Fitting a nanobody to a YlxR domain protein

How does a binder cover greasy side chains when charged groups and exposed backbone sit right beside them? This site, on a YlxR domain-containing protein from Cyanobacteriota, mixes aromatic rings and prolines with acids, arginines and a loop rich in small residues. Our binder is a 118-residue nanobody. Nothing here is measured: every structure and every effect on binding is a model's prediction.

Target: MNERPILRRCVACRQLLDRRQLWRVVRDHRDGVLLDTGMGRSAYLCPTEDCLEEARRRKRLQKALRCQVPDAVITVLQERFSPGTGVSAEAN

Starting nanobody: EVQLVESGGGLVQAGGSLRLSCAASGFLVSTYVMGWYRQAPGKQRVVVASINLRGSTKYPDSVKGRFTISRDNAKNTVYLQMNSLKPEDTAVYYCAKPDGVVPPSYHWGQGTQVTVSS

In silico complex, binder last:
């Protein structure tokens, strides 16, 4: 009954979607740019290759967050679409 | 808040099958690379199955052909079907969601015990 969505707009495709369907990229005042955690200015992005590439090409995350976004953040998001590395002996 | 709850473990004879479930809340299982891990006594936790956003799966050679990871987006649940079980598969099995950027951290469930007797 109290399951009405909280809507947010993807910075790439501009669609208004349930925030649970979106990745949240956060400019945390203490810890820099984080994914799905932290306190501060946030940008939301569809978890699709098209939206990620548009955001990368057009600097949509950087514009929405008003800061540089480290390459490591983009790399982590890109790797979510990779087949994976297979077995990892260490998962802590 | 992220929560992962594993279930479906138990005692099974070698050659048998079990299906593990990982019920997730606080996020959609379809938007992250999800994984099943196991930890045998005295050993470190190792991955036994993963599924990415495109539905592509990966398995180590030790379980390939016997284990299948899948997910049900409507129930927000990830499954591990384990067939042809061996005593070497005895472990606590965990479901995990990656979190953070670098280094990655994981949200873990409480784990479910699987014991395979000969």
């Amino acid at each position: 009954m109290n399951e009405r969505p909280i809507l947010r707009r993807c910075v790439a495709c501009r669609q208004l979607l349930d925030r649970r369907q979106l990745w949240r990229v956060v400019r945390d005042h203490r810890d820099g740019v984080l994914l799905d955690t932290g306190m501060g200015r946030s940008a939301y992005l569809c978890p699709t290759e098209d939206c990620l590439e548009e955001a990368r090409r057009r600097k949509r995350l950087q514009k929405a967050l008003r800061c540089q976004v480290p390459d490591a953040v983009i790399t982590v998001l890109q790797e979510r679409f990779s087949p994976g590395t297979g077995v990892s002996a260490e998962a802590n | 808040e992220v929560q992962l709850v594993e279930s479906g473990g138990g005692l099974v004879q070698a050659g048998g099958s079990l299906r593990l479930s990982c019920a997730a809340s606080g996020f959609l299982v379809s938007t992250y690379v999800m994984g099943w891990y196991r930890q045998a006594p005295g050993k470190q936790r190792v991955v036994v199955a993963s599924i990415n956003l495109r539905g592509s799966t990966k398995y180590p050679d030790s379980v390939k052909g016997r284990f299948t990871i899948s997910r049900d987006n409507a129930k927000n649940t990830v499954y591990l079907q384990m067939n042809s079980l061996k005593p070497e598969d005895t472990a606590v099995y965990y479901c995990a969601k990656p979190d953070g950027v670098v280094p990655p951290s994981y949200h873990w469930g409480q784990g479910t015990q699987v014991t395979v007797s000969s």

Numbering runs sequentially along each chain, not by an antibody scheme. Each mutant is built on the current lead, initially the starting nanobody, and compared with it.

1. Q: The binder's T31, in CDR1, touches target P47 and makes a backbone hydrogen bond to target W23, while its K58, in CDR2, meets target G86. How does T31->F with K58->R compare with the start? A: It probably binds about as well. The model cannot place this mutant reliably, so contacts offer no explanation. Neither edit is kept.

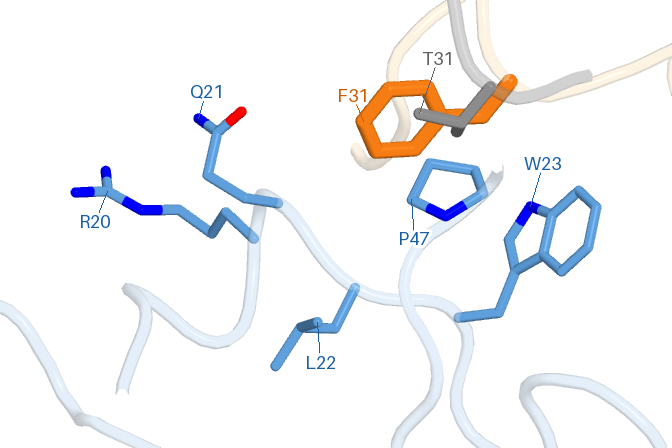
T31->F near target Q21, W23 and P47, with the old side chain gray, the new one orange and target residues blue. Only one of the repeated predictions is pictured each time, with dashes for its possible hydrogen bonds; the discussion ignores those that don't recur across predictions.

2. Q: Does T31->I, at the same spot beside target W23 and P47, bring stronger binding? A: Yes, stronger binding is predicted, and this becomes the current lead. Isoleucine keeps both contacts and also packs against W23. It branches like threonine but has no hydroxyl, which probably suits these nonpolar rings.

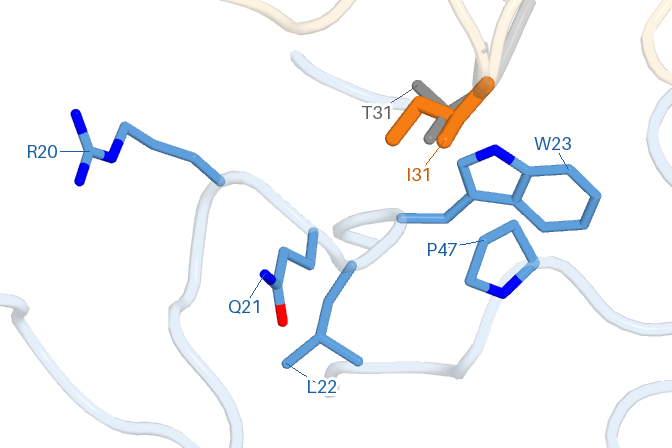
T31->I beside target Q21, W23 and P47.

3. Q: In the current lead, binder K58 hydrogen-bonds to the backbone of target G84. What is the predicted effect of K58->Q? A: Neutral. Glutamine rests against target P83 and G84, while binder L28 loses touch with target R20. The new packing may offset the losses. Lysine stays.

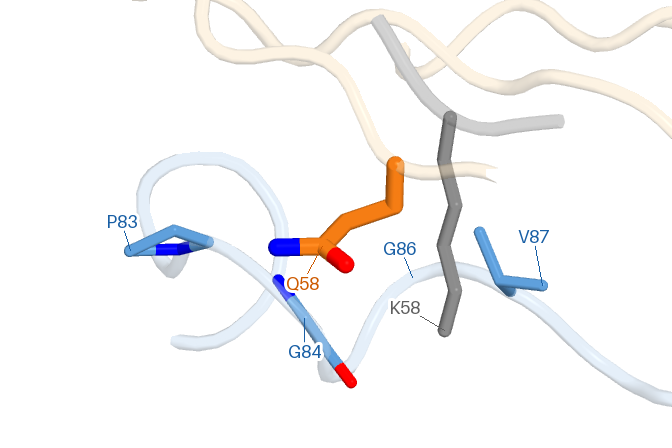
K58->Q with target P83, G84, G86 and V87.

4. Q: Binder L53, in CDR2, lies against target W23, R80 and F81, while binder P103, in CDR3, has no steady partner. Does L53->V with P103->R hurt binding? A: No, it is predicted to help, and both edits carry forward. Valine gives up W23 but keeps R80 and F81, adding a backbone-to-backbone hydrogen bond with R80. Arginine forms a salt bridge with target D31. The shorter valine may let the backbones approach, but either edit could supply the gain.

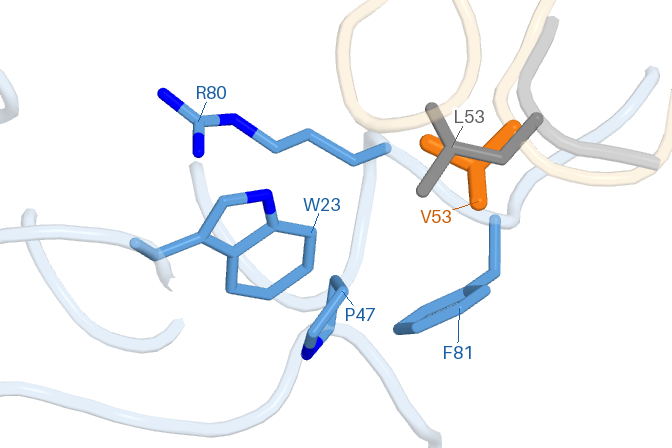
L53->V among target W23, P47, R80 and F81.

5. Q: Binder R54, in CDR2, forms a salt bridge with target E49. Is R54->K predicted to strengthen or weaken binding? A: Neither; it stays about the same. Lysine preserves the bridge and touches target F81, so one positive side chain apparently substitutes for another. The edit is dropped.

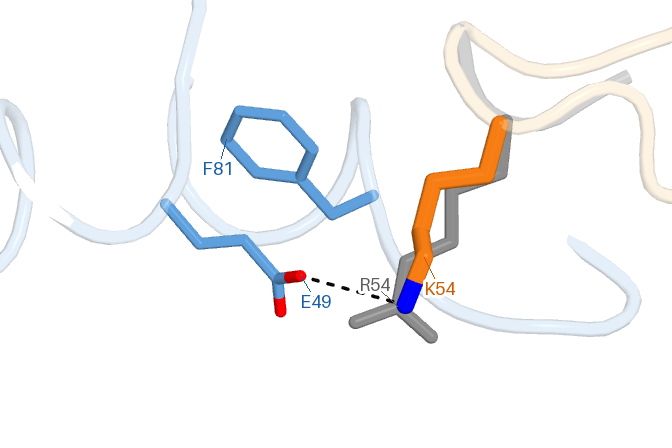
R54->K next to target E49 and F81.

6. Q: Binder S56, in CDR2, sits against target P83. Would S56->L hurt the nanobody's grip? A: No, predicted binding holds steady. Leucine meets the same proline and nothing else, suggesting that its extra bulk finds little to cover. The current lead stands.

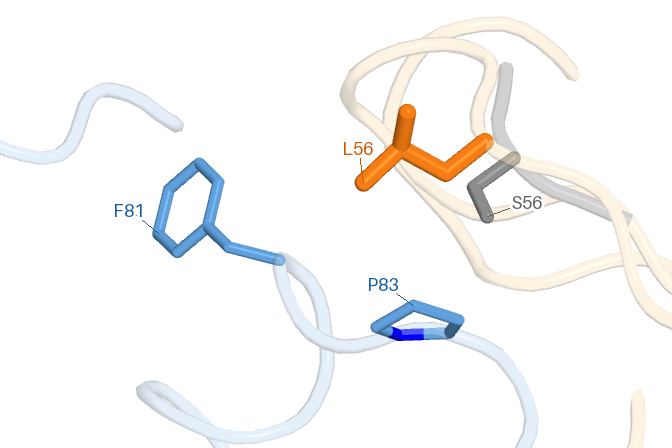
S56->L near target F81 and P83.

7. Q: Binder I31 now nestles against target Q21, W23 and P47, and binder G100, in CDR3, grazes target L35. How does I31->W with G100->M compare with the current lead? A: It is predicted to bind far more weakly and is discarded. No reliable pose emerges. Both edits add considerable bulk, so crowding is plausible, but neither can be singled out.

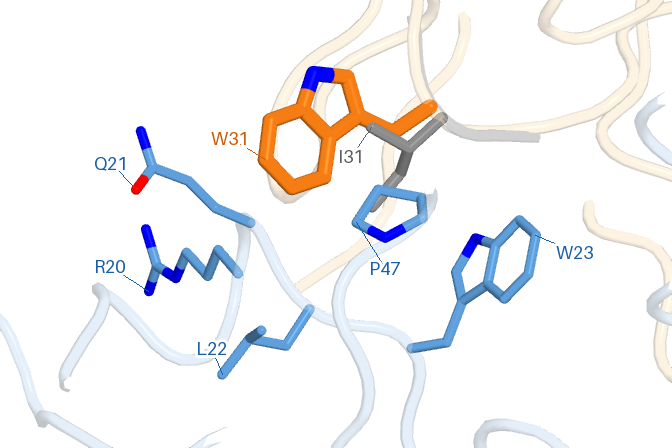
I31->W beside target Q21, W23 and P47.

8. Q: Does I31->Y alone, replacing the isoleucine against target Q21, W23 and P47, bring stronger binding? A: No, predicted binding weakens sharply. Tyrosine keeps Q21, P47 and the backbone hydrogen bond but no longer packs against W23. A new hydrogen bond from binder Y106 to the backbone of target S88 does not compensate. The ring probably fits this patch less well than compact isoleucine, which stays.

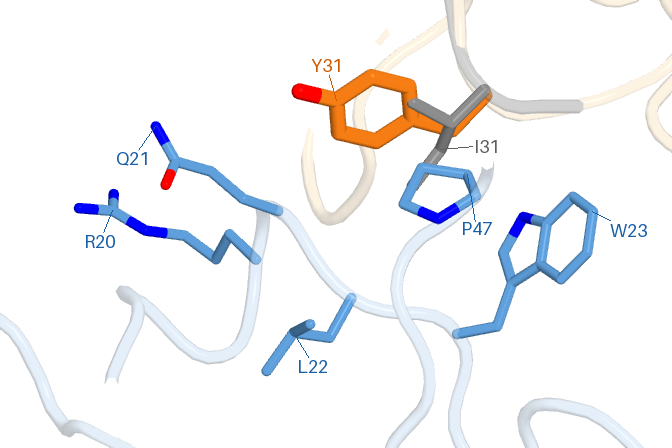
I31->Y with target Q21, W23 and P47.

9. Q: Binder R103 makes a salt bridge to target D31. What is the computed effect of R103->K? A: Neutral. Lysine finds no lasting contact, which suggests that the bridge contributes little, perhaps because water competes for the charges. Arginine remains.

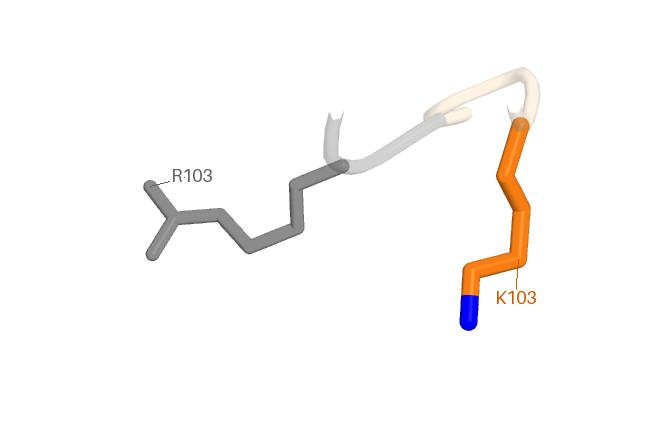
R103->K, with the old binder laid onto the new pose and no target residue close enough to draw.

10. Q: Binder Y32, in CDR1, touches target W23, D36 and R80 and hydrogen-bonds to D36. Binder R54 pairs with target E49, and binder S56 meets target P83. Do Y32->W, R54->A and S56->P together hurt binding? A: Yes, the predicted loss is large, and none is kept. Without a trustworthy pose, the cause is uncertain. Losing the tyrosine hydroxyl, trimming arginine to a methyl group and constraining the loop with proline could each contribute.

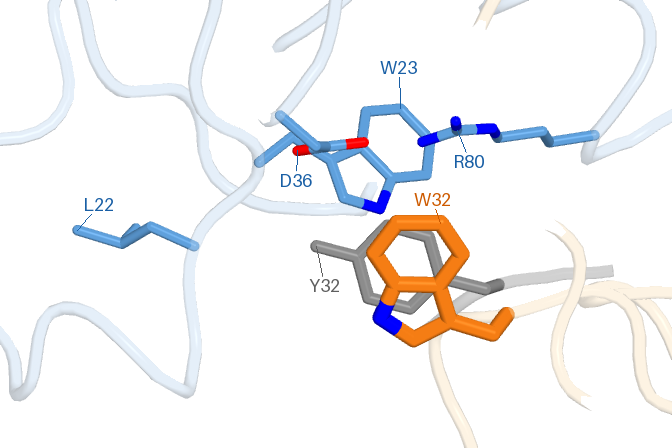
Y32->W among target L22, W23, D36 and R80.

11. Q: Binder N52, in CDR2, hydrogen-bonds to the backbone of target F81 and S82. Is N52->S predicted to strengthen or weaken binding? A: To strengthen it, making this the current lead. Serine packs against F81 without those bonds, while binder K58 gains contact with target P83 and binder P60 with target V87. A smaller residue may let the target's loop settle closer.

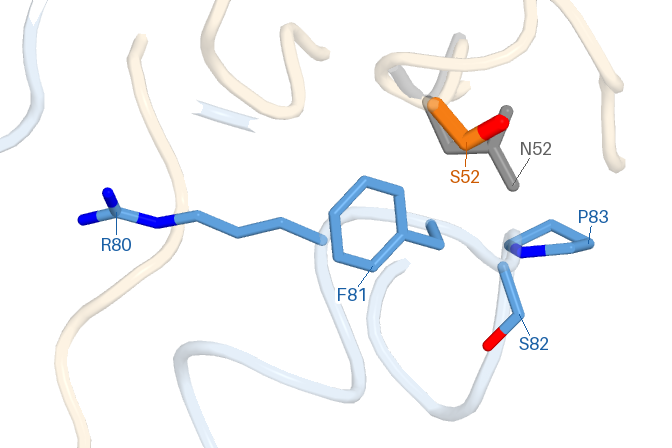
N52->S beside target R80, F81, S82 and P83.

12. Q: Binder R54 pairs with target E49 and touches F81, binder S56 skims target F81 through P83, and binder P98, in CDR3, has no stable contact. Would R54->L, S56->Q and P98->R hurt the grip? A: No, they are predicted to improve it, and all carry forward. Leucine keeps F81 without the salt bridge, glutamine rests on P83, and arginine only brushes target E79, S82, P83 and T85. Binder S50 gains a hydrogen bond to the target's P83 backbone, while binder P60 leaves target V87. A better fit around P83 may explain the gain, though no single edit can take credit.

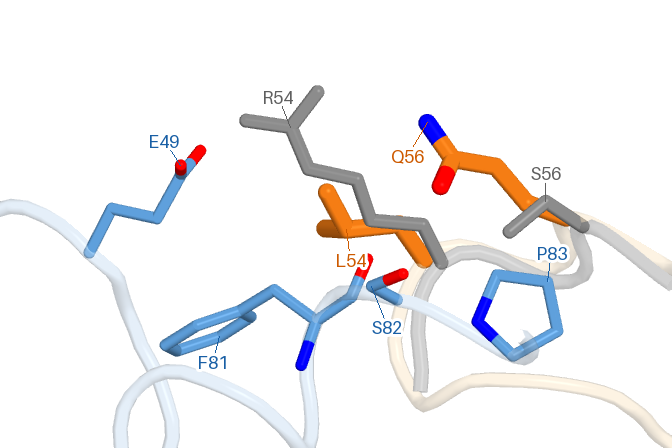
R54->L and S56->Q near target E49, F81, S82 and P83.

13. Q: Binder S50, in CDR2, now touches target P83 and hydrogen-bonds to its backbone. How does S50->F compare with the current lead? A: It is predicted to underperform, so serine stays. Phenylalanine cannot make that bond and meets target V87 instead. Binder S52 and Q56 lose packing against target S82 and P83, respectively, and binder D99 approaches the like-charged target D36. These costs seem to outweigh new hydrogen bonds from binder Q56 to target S82 and between the backbones of binder G100 and target L35.

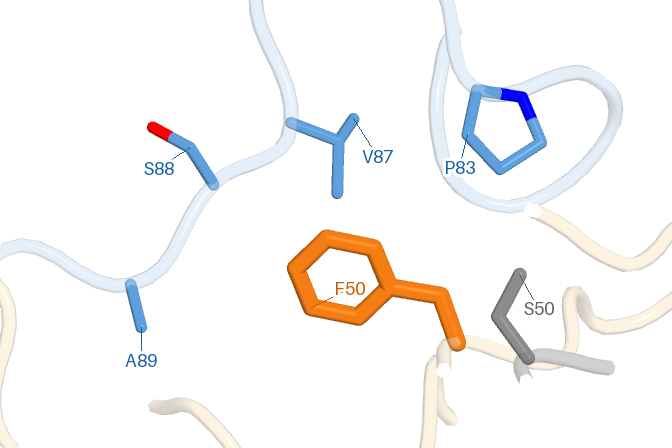
S50->F with target P83, V87, S88 and A89.

14. Q: Binder G100 lightly brushes target L35 and V76. Does G100->V bring stronger binding? A: No, modelled binding weakens, and glycine stays. Valine scarcely reaches V76, binder D99 nears the negative target D36, and binder S50 loses its hydrogen bond to target P83. Glycine may allow a CDR3 shape that a larger residue disturbs.

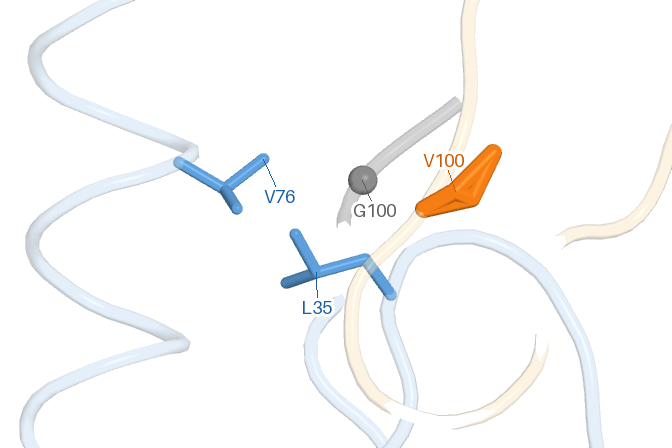
G100->V next to target L35 and V76.

15. Q: Binder S30, in CDR1, and P104 and S105, in CDR3, make no consistent target contact. What is the predicted effect of S30->R, P104->E and S105->K? A: Neutral. Arginine hydrogen-bonds to target Q21, while the other two still find no partner. The new bond may merely replace one with water. None is kept.

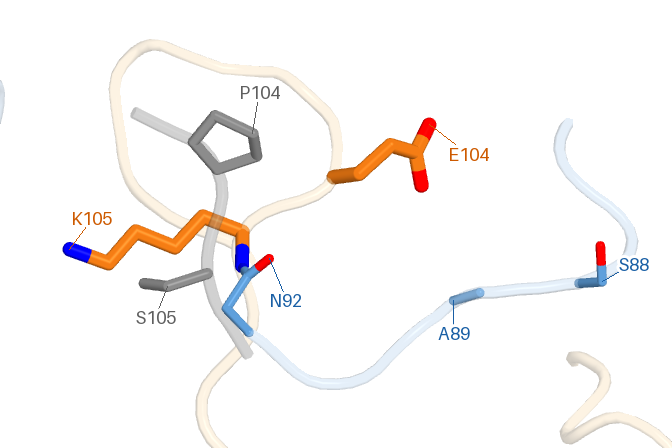
P104->E and S105->K near target S88, A89 and N92, with the old binder laid onto the new pose.

16. Q: Binder I31 lies against target Q21, W23 and P47, binder Q56 meets target P83, and binder Y106, in CDR3, grazes target A89. Do I31->L, Q56->D and Y106->L hurt binding? A: Yes, predicted binding suffers, and the edits are dropped. Binder L31 and D56 keep their predecessors' contacts and L106 meets target V87, but binder Y32 loses target W23. That loss may matter, though it cannot be traced to one edit.

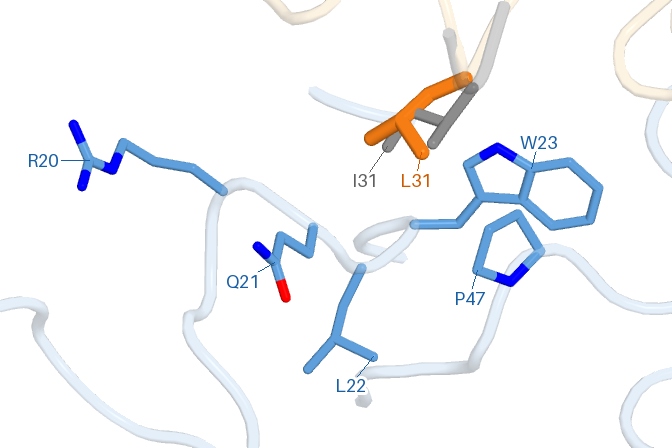
I31->L beside target Q21, W23 and P47.

The best design overall is mutant 12, carrying T31->I, N52->S, L53->V, R54->L, S56->Q, P98->R and P103->R. It is predicted to bind far better than the start, and its interface is modelled with confidence.

Final nanobody: EVQLVESGGGLVQAGGSLRLSCAASGFLVSIYVMGWYRQAPGKQRVVVASISVLGQTKYPDSVKGRFTISRDNAKNTVYLQMNSLKPEDTAVYYCAKRDGVVRPSYHWGQGTQVTVSS

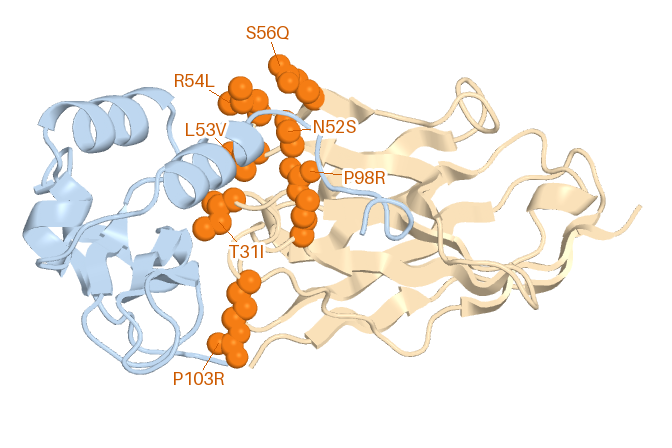
The whole final complex, with the target pale blue, the binder pale orange and side chains that differ from the start as orange spheres.

What does this target want? In CDR1, the predictions favor a compact, branched, nonpolar isoleucine at binder position 31, against target Q21, W23 and P47. Next to it, binder Y32 offers a ring to target W23 and R80 and a hydrogen bond to target D36, although it is never edited alone.

In CDR2, they favor small residues along target R80 through P83: serines at binder positions 50 and 52 and valine at 53, all hydrogen-bonded to target backbone in the final model. Binder L54, Q56 and K58 extend the contact over target F81, P83 and G84, and these positions tolerate some variation. The salt bridges to target E49 and D31 appear dispensable.

The predictions argue against tyrosine at binder position 31 and, less certainly, tryptophan there. They also disfavor replacing the binder's S50 with a bulky ring or its G100 with valine, both of which bring binder D99 near target D36. Close packing and access to the target's backbone seem to count for more than added bulk or charge.